# Side-chain chemistry of a minibinder against a head-tail connector protein

## The site and the starting design

A charged, exposed helical surface poses a chemical problem: its side chains are already well served by water, and a binder must repay the cost of displacing that water. The site considered here, on the head-tail connector protein from Liquorilactobacillus mali, combines a stretch of aspartates and glutamates with an arginine, accessible backbone and a few nonpolar side chains.

Target sequence, which may be one domain of the protein: MAEETSETTIVDLNALKNSLRIDSATDDALLSQYIIAAQKSIQTAVGSDIDDFYTQDSVLPLYNVATLAIASSLYQHRSALSDTQTYAVDLTSNSIIGQLRGIYDSQVEVKDEESDADG

Starting minibinder, 93 residues: SEDEIKERLLVNRILGNQEIRKKMRERRRKARKEARRKGEKPELLPFVVTATFADGEVVTVTLIQSATIAGVYAARASVIPKNPNGPLTLTLN

All structures and outcomes here are computed rather than measured, with each effect judged from a predicted interface. In each round a script applies one or more edits to the reference, meaning the best design so far.

## Helix 2 and the acidic stretch

Round 1 combines R21D, R29N and K33R in binder helix 2. R21 hydrogen bonds to the backbone of target A45 and V46, lies against target R101 despite their like charge, and forms a salt bridge with target D105. R29 pairs with target D112 and D116, and K33 with D116. These edits, when placed in the reference, shift predicted binding very unfavorably. The variant cannot be placed reliably on the target. Reversing the charge beside D105 is a plausible cause, but its effect cannot be separated from the other edits.

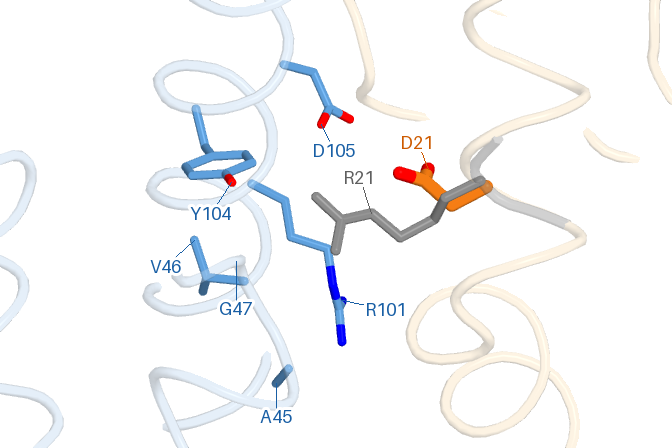
R21D, overlaid on the earlier pose near target A45, V46, R101 and D105, with the old side chain gray, the new one orange and target residues blue. Throughout, dashed lines are the polar contacts of just the one model drawn; some don't hold up in repeat predictions, and the text doesn't count them.

Round 2 makes R32H, at a binder arginine that forms salt bridges with target E109 and E113. Per the prediction, R32H appears to compromise binding. No dependable pose emerges. Histidine is shorter than arginine and mostly uncharged at neutral pH, so it is probably a poor partner for these glutamates.

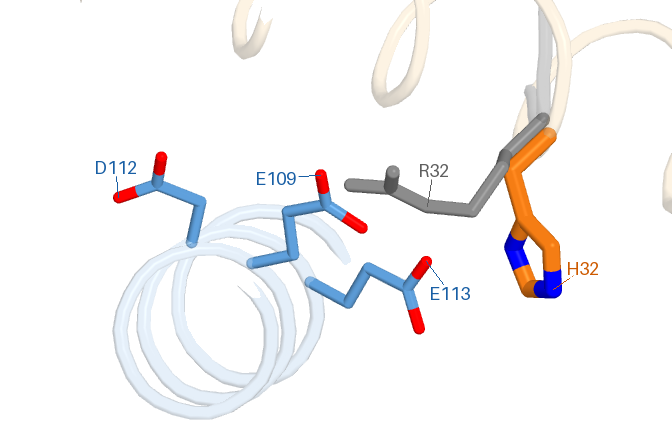
R32H with target E109, D112 and E113.

Round 3 makes R25K, where the binder's arginine rests on target V108 and pairs with target D112. Note on R25K: predicted binding goes down. The arrangement of the complex becomes uncertain. Since lysine keeps the positive charge, the result suggests that arginine's reach, or its flat guanidinium group with its spread of hydrogen bond donors, also matters here.

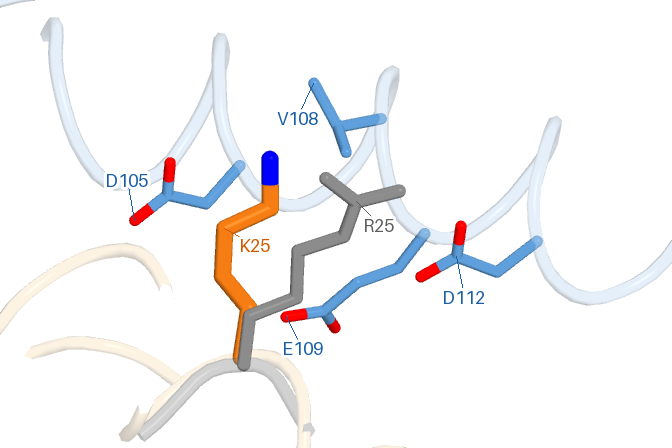
R25K, overlaid on the earlier pose, with target D105, V108, E109 and D112.

## Helix 1, the loop and the start of helix 2

Round 4 pairs G16D in binder helix 1 with I69S in a binder loop. G16 only grazes target R101, and I69 has no consistent contact with the target. Placed in the reference, the pair shifts predicted binding very favorably, and both edits are carried forward.

D16 now sits against target A45 and forms a salt bridge with R101, while S69 brushes target G102 and S106. The pose also moves: binder L15 settles on R101, and binder R25 exchanges its salt bridge with target D112 for one with D105. Giving the target's arginine a carboxylate partner is an attractive explanation, although neither edit is tested alone.

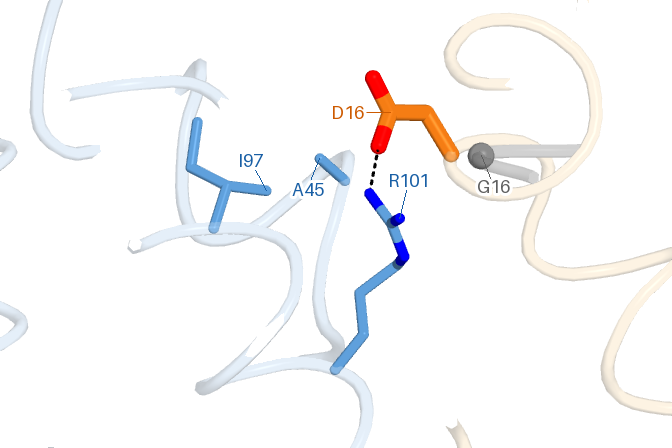
G16D with target A45, I97 and R101.

Round 5 makes A70P in the binder loop, where alanine lies against target E109. According to the model, A70P appears to compromise binding. Proline keeps no stable target contact. Binder N12 gains a hydrogen bond to target N94, but binder R29 loses its salt bridge with target D112, and binder K33 its packing against target D116. Proline restricts the backbone and may, in this background, alter how the loop and helix 2 meet the target.

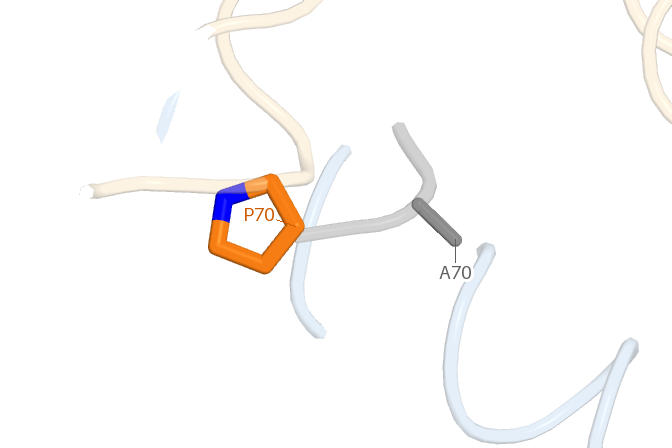
A70P, with the old binder overlaid on the new pose and no target residue near enough to draw.

Round 6 makes Q18H at the start of binder helix 2, where glutamine hydrogen bonds to the backbone of target Q43 and T44. With Q18H, predicted binding goes down sharply. Histidine makes only glancing contact with target T44, V46, G47, D49 and Y104. Backbone groups have little freedom to adapt to a new partner, and the rigid ring probably cannot reproduce the geometry of glutamine's flexible amide.

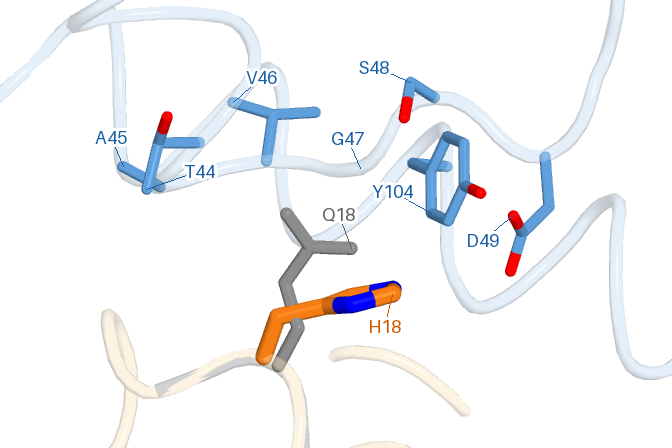
Q18H with target T44 through D49 and Y104.

## Strand 4 and the contacts around target E109 and E113

Round 7 makes L90V in binder strand 4, at a leucine with no lasting target contact. L90V, when placed in the reference, favorably shifts predicted binding and is retained. Valine also stays out of the interface, but binder N12 gains a hydrogen bond to target R101, and binder Q18 now presses against target V46. Valine's branched side chain generally suits strands, so the effect may pass through the binder's fold. No direct contact explains it.

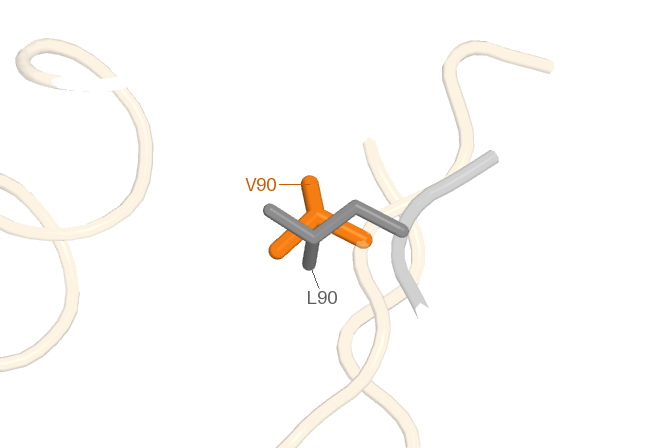
L90V, with no target residue near enough to draw.

Round 8 combines R36K and A70P. Binder R36 forms a salt bridge with target E113, and binder A70 rests on target E109. Per the calculation, the pair appears to compromise binding. K36 merely skims target A117, and P70 skims target S106 and E109. The shorter lysine may fail to reach E113, but A70P is already unfavorable alone in round 5, so the share due to R36K is unknown.

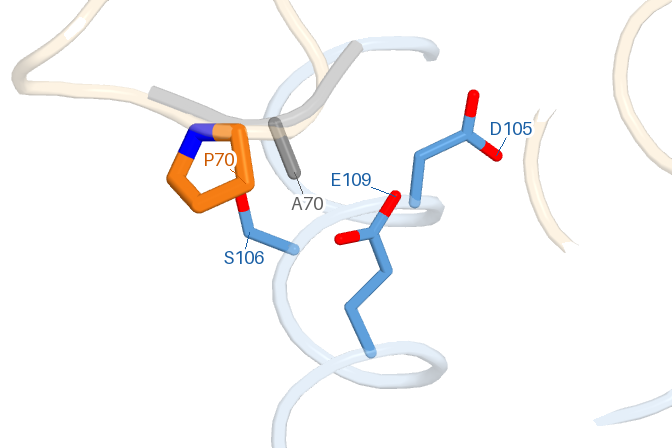
A70P with target D105, S106 and E109.

Round 9 makes L88F, at another strand 4 leucine that does not engage the target. Note on L88F: predicted binding stays about where it is, and the reference keeps leucine. Phenylalanine likewise finds no target partner, although binder Q18 adds packing against target G47. The position seems able to accommodate a larger hydrophobic side chain.

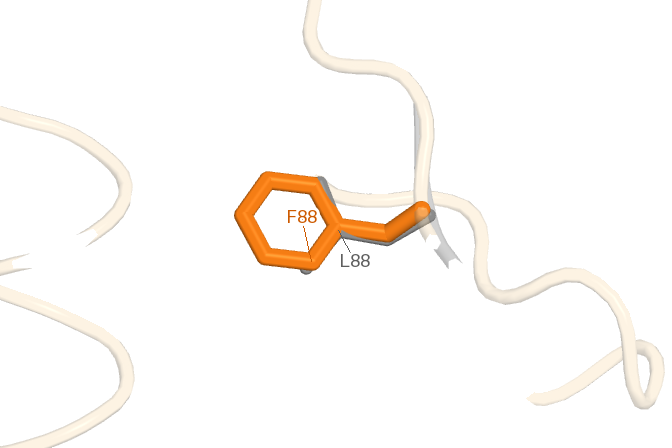
L88F, with no target residue within drawing range.

Round 10 makes R32Q. In the reference, this binder arginine lies along target E109 and E113 and forms salt bridges with them. Introduced into the reference, R32Q shifts computed binding very unfavorably. Glutamine holds no persistent contact with the target. Together with R32H, this suggests that hydrogen bonding ability is insufficient here, and that the glutamates call for a long, positively charged side chain.

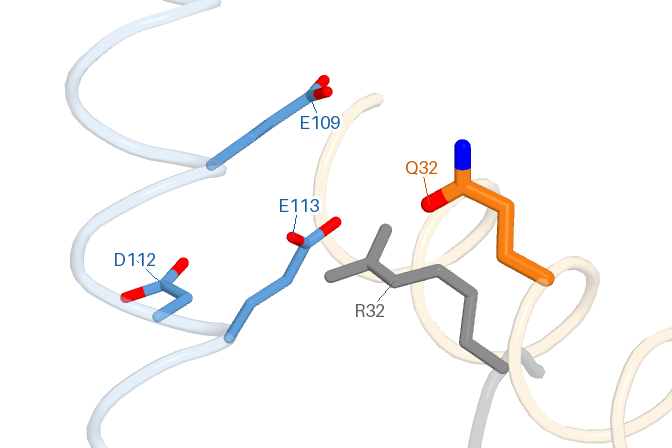
R32Q with target E109, D112 and E113.

## Helix 1 around target R101

Round 11 combines I5V and L15Q in binder helix 1. I5 lies against target L91, and L15 against target R101. Per the prediction, the pair appears to compromise binding severely. V5 scarcely reaches L91, while Q15 keeps its packing against R101 and adds hydrogen bonding to it. Meanwhile, binder N12 loses its hydrogen bond to R101, and binder Q18 loses its hold on target Q43 and V46. The new polar contacts apparently fail to repay these losses, and either edit could be responsible.

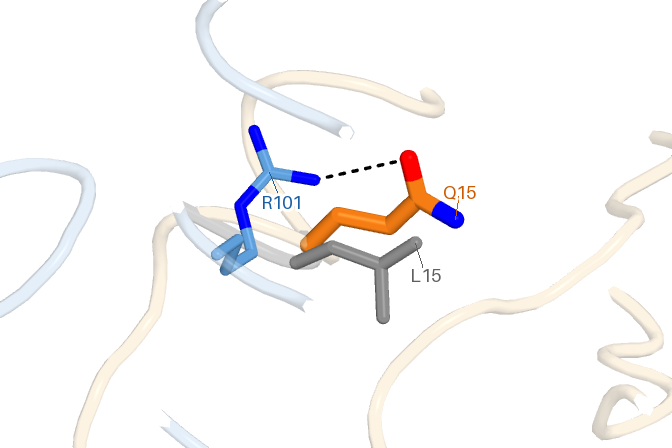
L15Q with target R101.

Round 12 combines D16T, R28S and A70L. Binder D16 touches target A45 and pairs with target R101, binder R28 pairs with target E109, and binder A70 rests on that same glutamate. With these edits, predicted binding goes down steeply.

T16 contacts target T44 and A45 and hydrogen bonds to R101, S28 disengages, and L70 still meets E109. Binder N12 gains a backbone hydrogen bond with R101, and binder R29 picks up a salt bridge with E109. However, Q18 again loses target Q43 and V46, and binder R32 loses packing against target E113. Removing the charges at positions 16 and 28 is a likely cost, though no single edit is isolated.

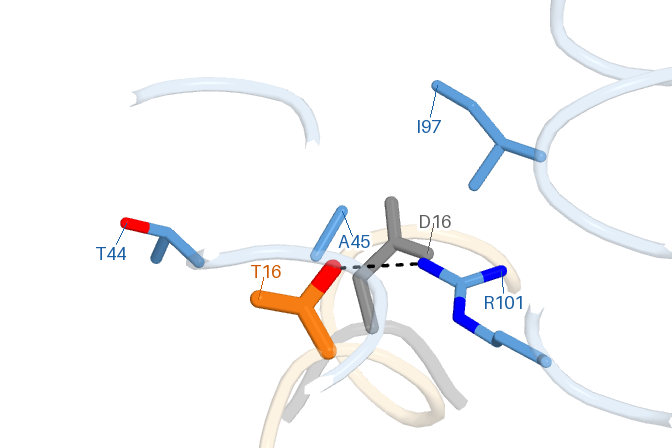
D16T with target T44, A45, I97 and R101.

Round 13 makes L15D alone, at the binder leucine that lies against target R101. L15D, when placed in the reference, shifts modelled binding very unfavorably. Despite its opposite charge, D15 hardly contacts R101. Binder N12 loses its hydrogen bond to R101, D16 its packing against target A45, and Q18 its hydrogen bond to target Q43. New contacts from binder R25 to target D112 and from binder R28 to target E109 do not compensate. Read with round 11, this suggests that position 15 serves best as a nonpolar surface for the arginine to lie on.

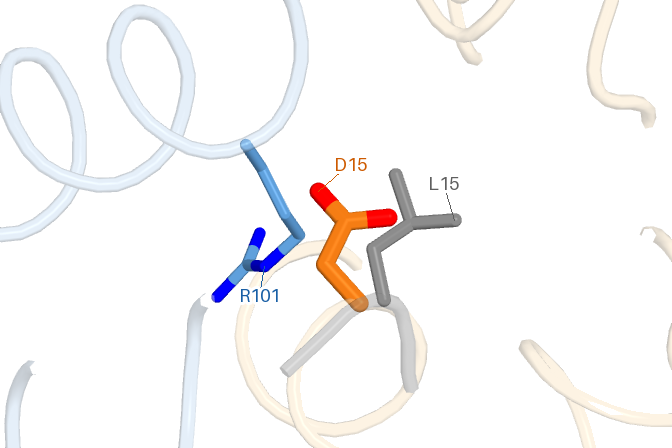
L15D with target R101.

Round 14 combines N12Y, D16I and R25I. Binder N12 touches target N94 and hydrogen bonds to target R101, D16 meets target A45 and pairs with R101, and R25 lies on target V108 and pairs with target D105. According to the model, the set appears to compromise binding severely. The pose is too uncertain for contacts to be read. A likely reason is that larger or nonpolar groups now face R101 and D105 without complementing their charges.

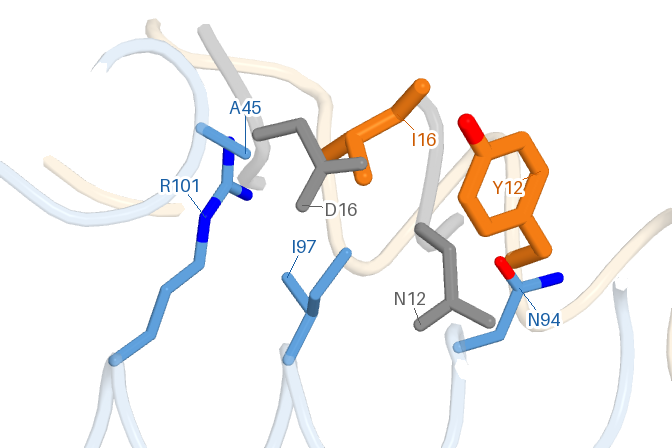
D16I and N12Y with target A45, N94, I97 and R101.

## The loop and both helices

Round 15 combines K6R, M24F and A70P. Binder K6 and M24 make no regular contact with the target, while A70 rests on target E109. Note on this set: predicted binding goes up, and all three edits enter the reference.

R6 and F24 remain off the interface, and P70 only brushes target S106. Binder Q18 gains packing against target T44, and binder R25 against E109. The edits may adjust how the helices sit, but their own contacts do not explain the gain. Given rounds 5 and 8, the proline may be either helpful in this new context or a cost that its companions outweigh.

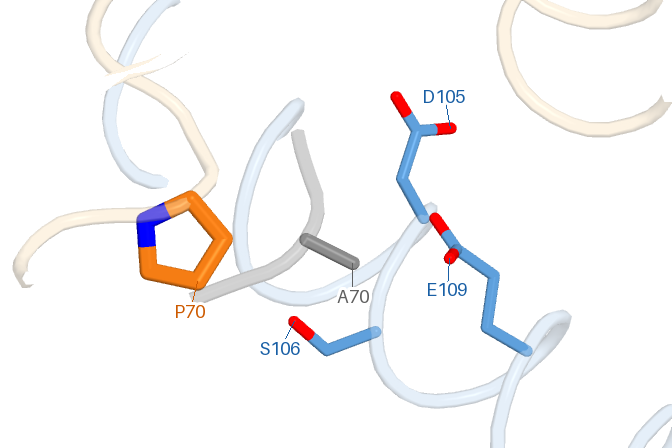
A70P with target D105, S106 and E109.

Round 16 combines N12T, R29H and R32Q. Binder N12 touches target N94, R29 pairs with target D112 and D116, and R32 pairs with target E109 and E113. Placed in the reference, these edits shift predicted binding very unfavorably. The model finds no reliable placement. R32Q is very costly alone in round 10, and removing the charge at position 29 probably adds to the loss. The role of N12T is unresolved.

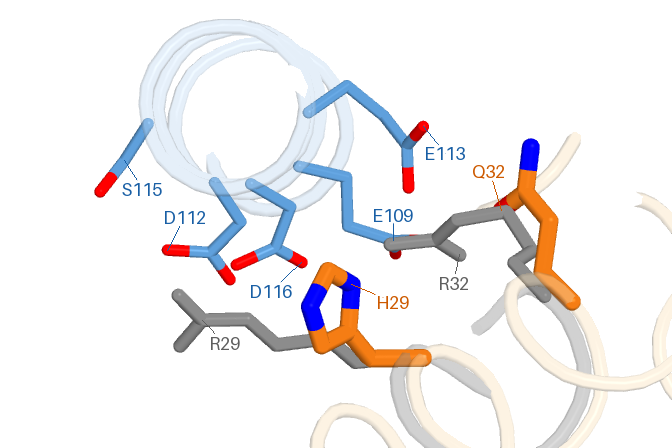
R29H and R32Q, overlaid on the earlier pose, with target E109, D112, E113, S115 and D116.

## The whole interface

The best design overall comes from round 15 and carries K6R, G16D, M24F, I69S, A70P and L90V. Its predicted binding is far better than that of the starting design, and its interface is modelled with confidence.

Final sequence: SEDEIRERLLVNRILDNQEIRKKFRERRRKARKEARRKGEKPELLPFVVTATFADGEVVTVTLIQSATSPGVYAARASVIPKNPNGPLTVTLN

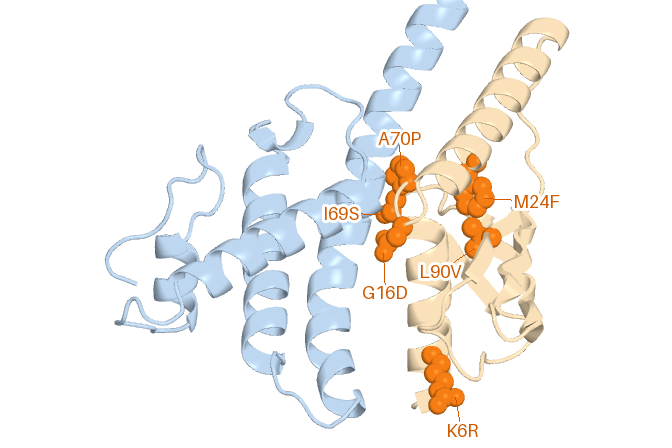
The final complex, with the target pale blue, the binder pale orange and side chains that differ from the start as orange spheres.

## What the target wants from a binder

The predictions favor long, positively charged side chains along binder helix 2. R21 and R25 meet target D105, R28 and R32 meet E109, R32 and R36 meet E113, and R29 and K33 cover the region of D112 and D116. Single edits support arginine most directly at positions 25 and 32. At the start of that helix, binder Q18 supplies a flexible amide for the backbone of target Q43 and T44, while R21 bonds to the backbone of target A45 and V46.

Around target R101, the favored arrangement is a nonpolar leucine at binder position 15 beside an aspartate at 16. Binder N12 rests on target N94, and binder I5 and L9 provide hydrophobic contact with target Y87. Away from the interface, valine is preferred to leucine at binder position 90.

The predictions argue against neutralizing or reversing the helix 2 charges, treating lysine as equivalent to arginine at 25, placing histidine at 18, or making position 15 polar. Proline at 70 is favored only in the company of K6R and M24F.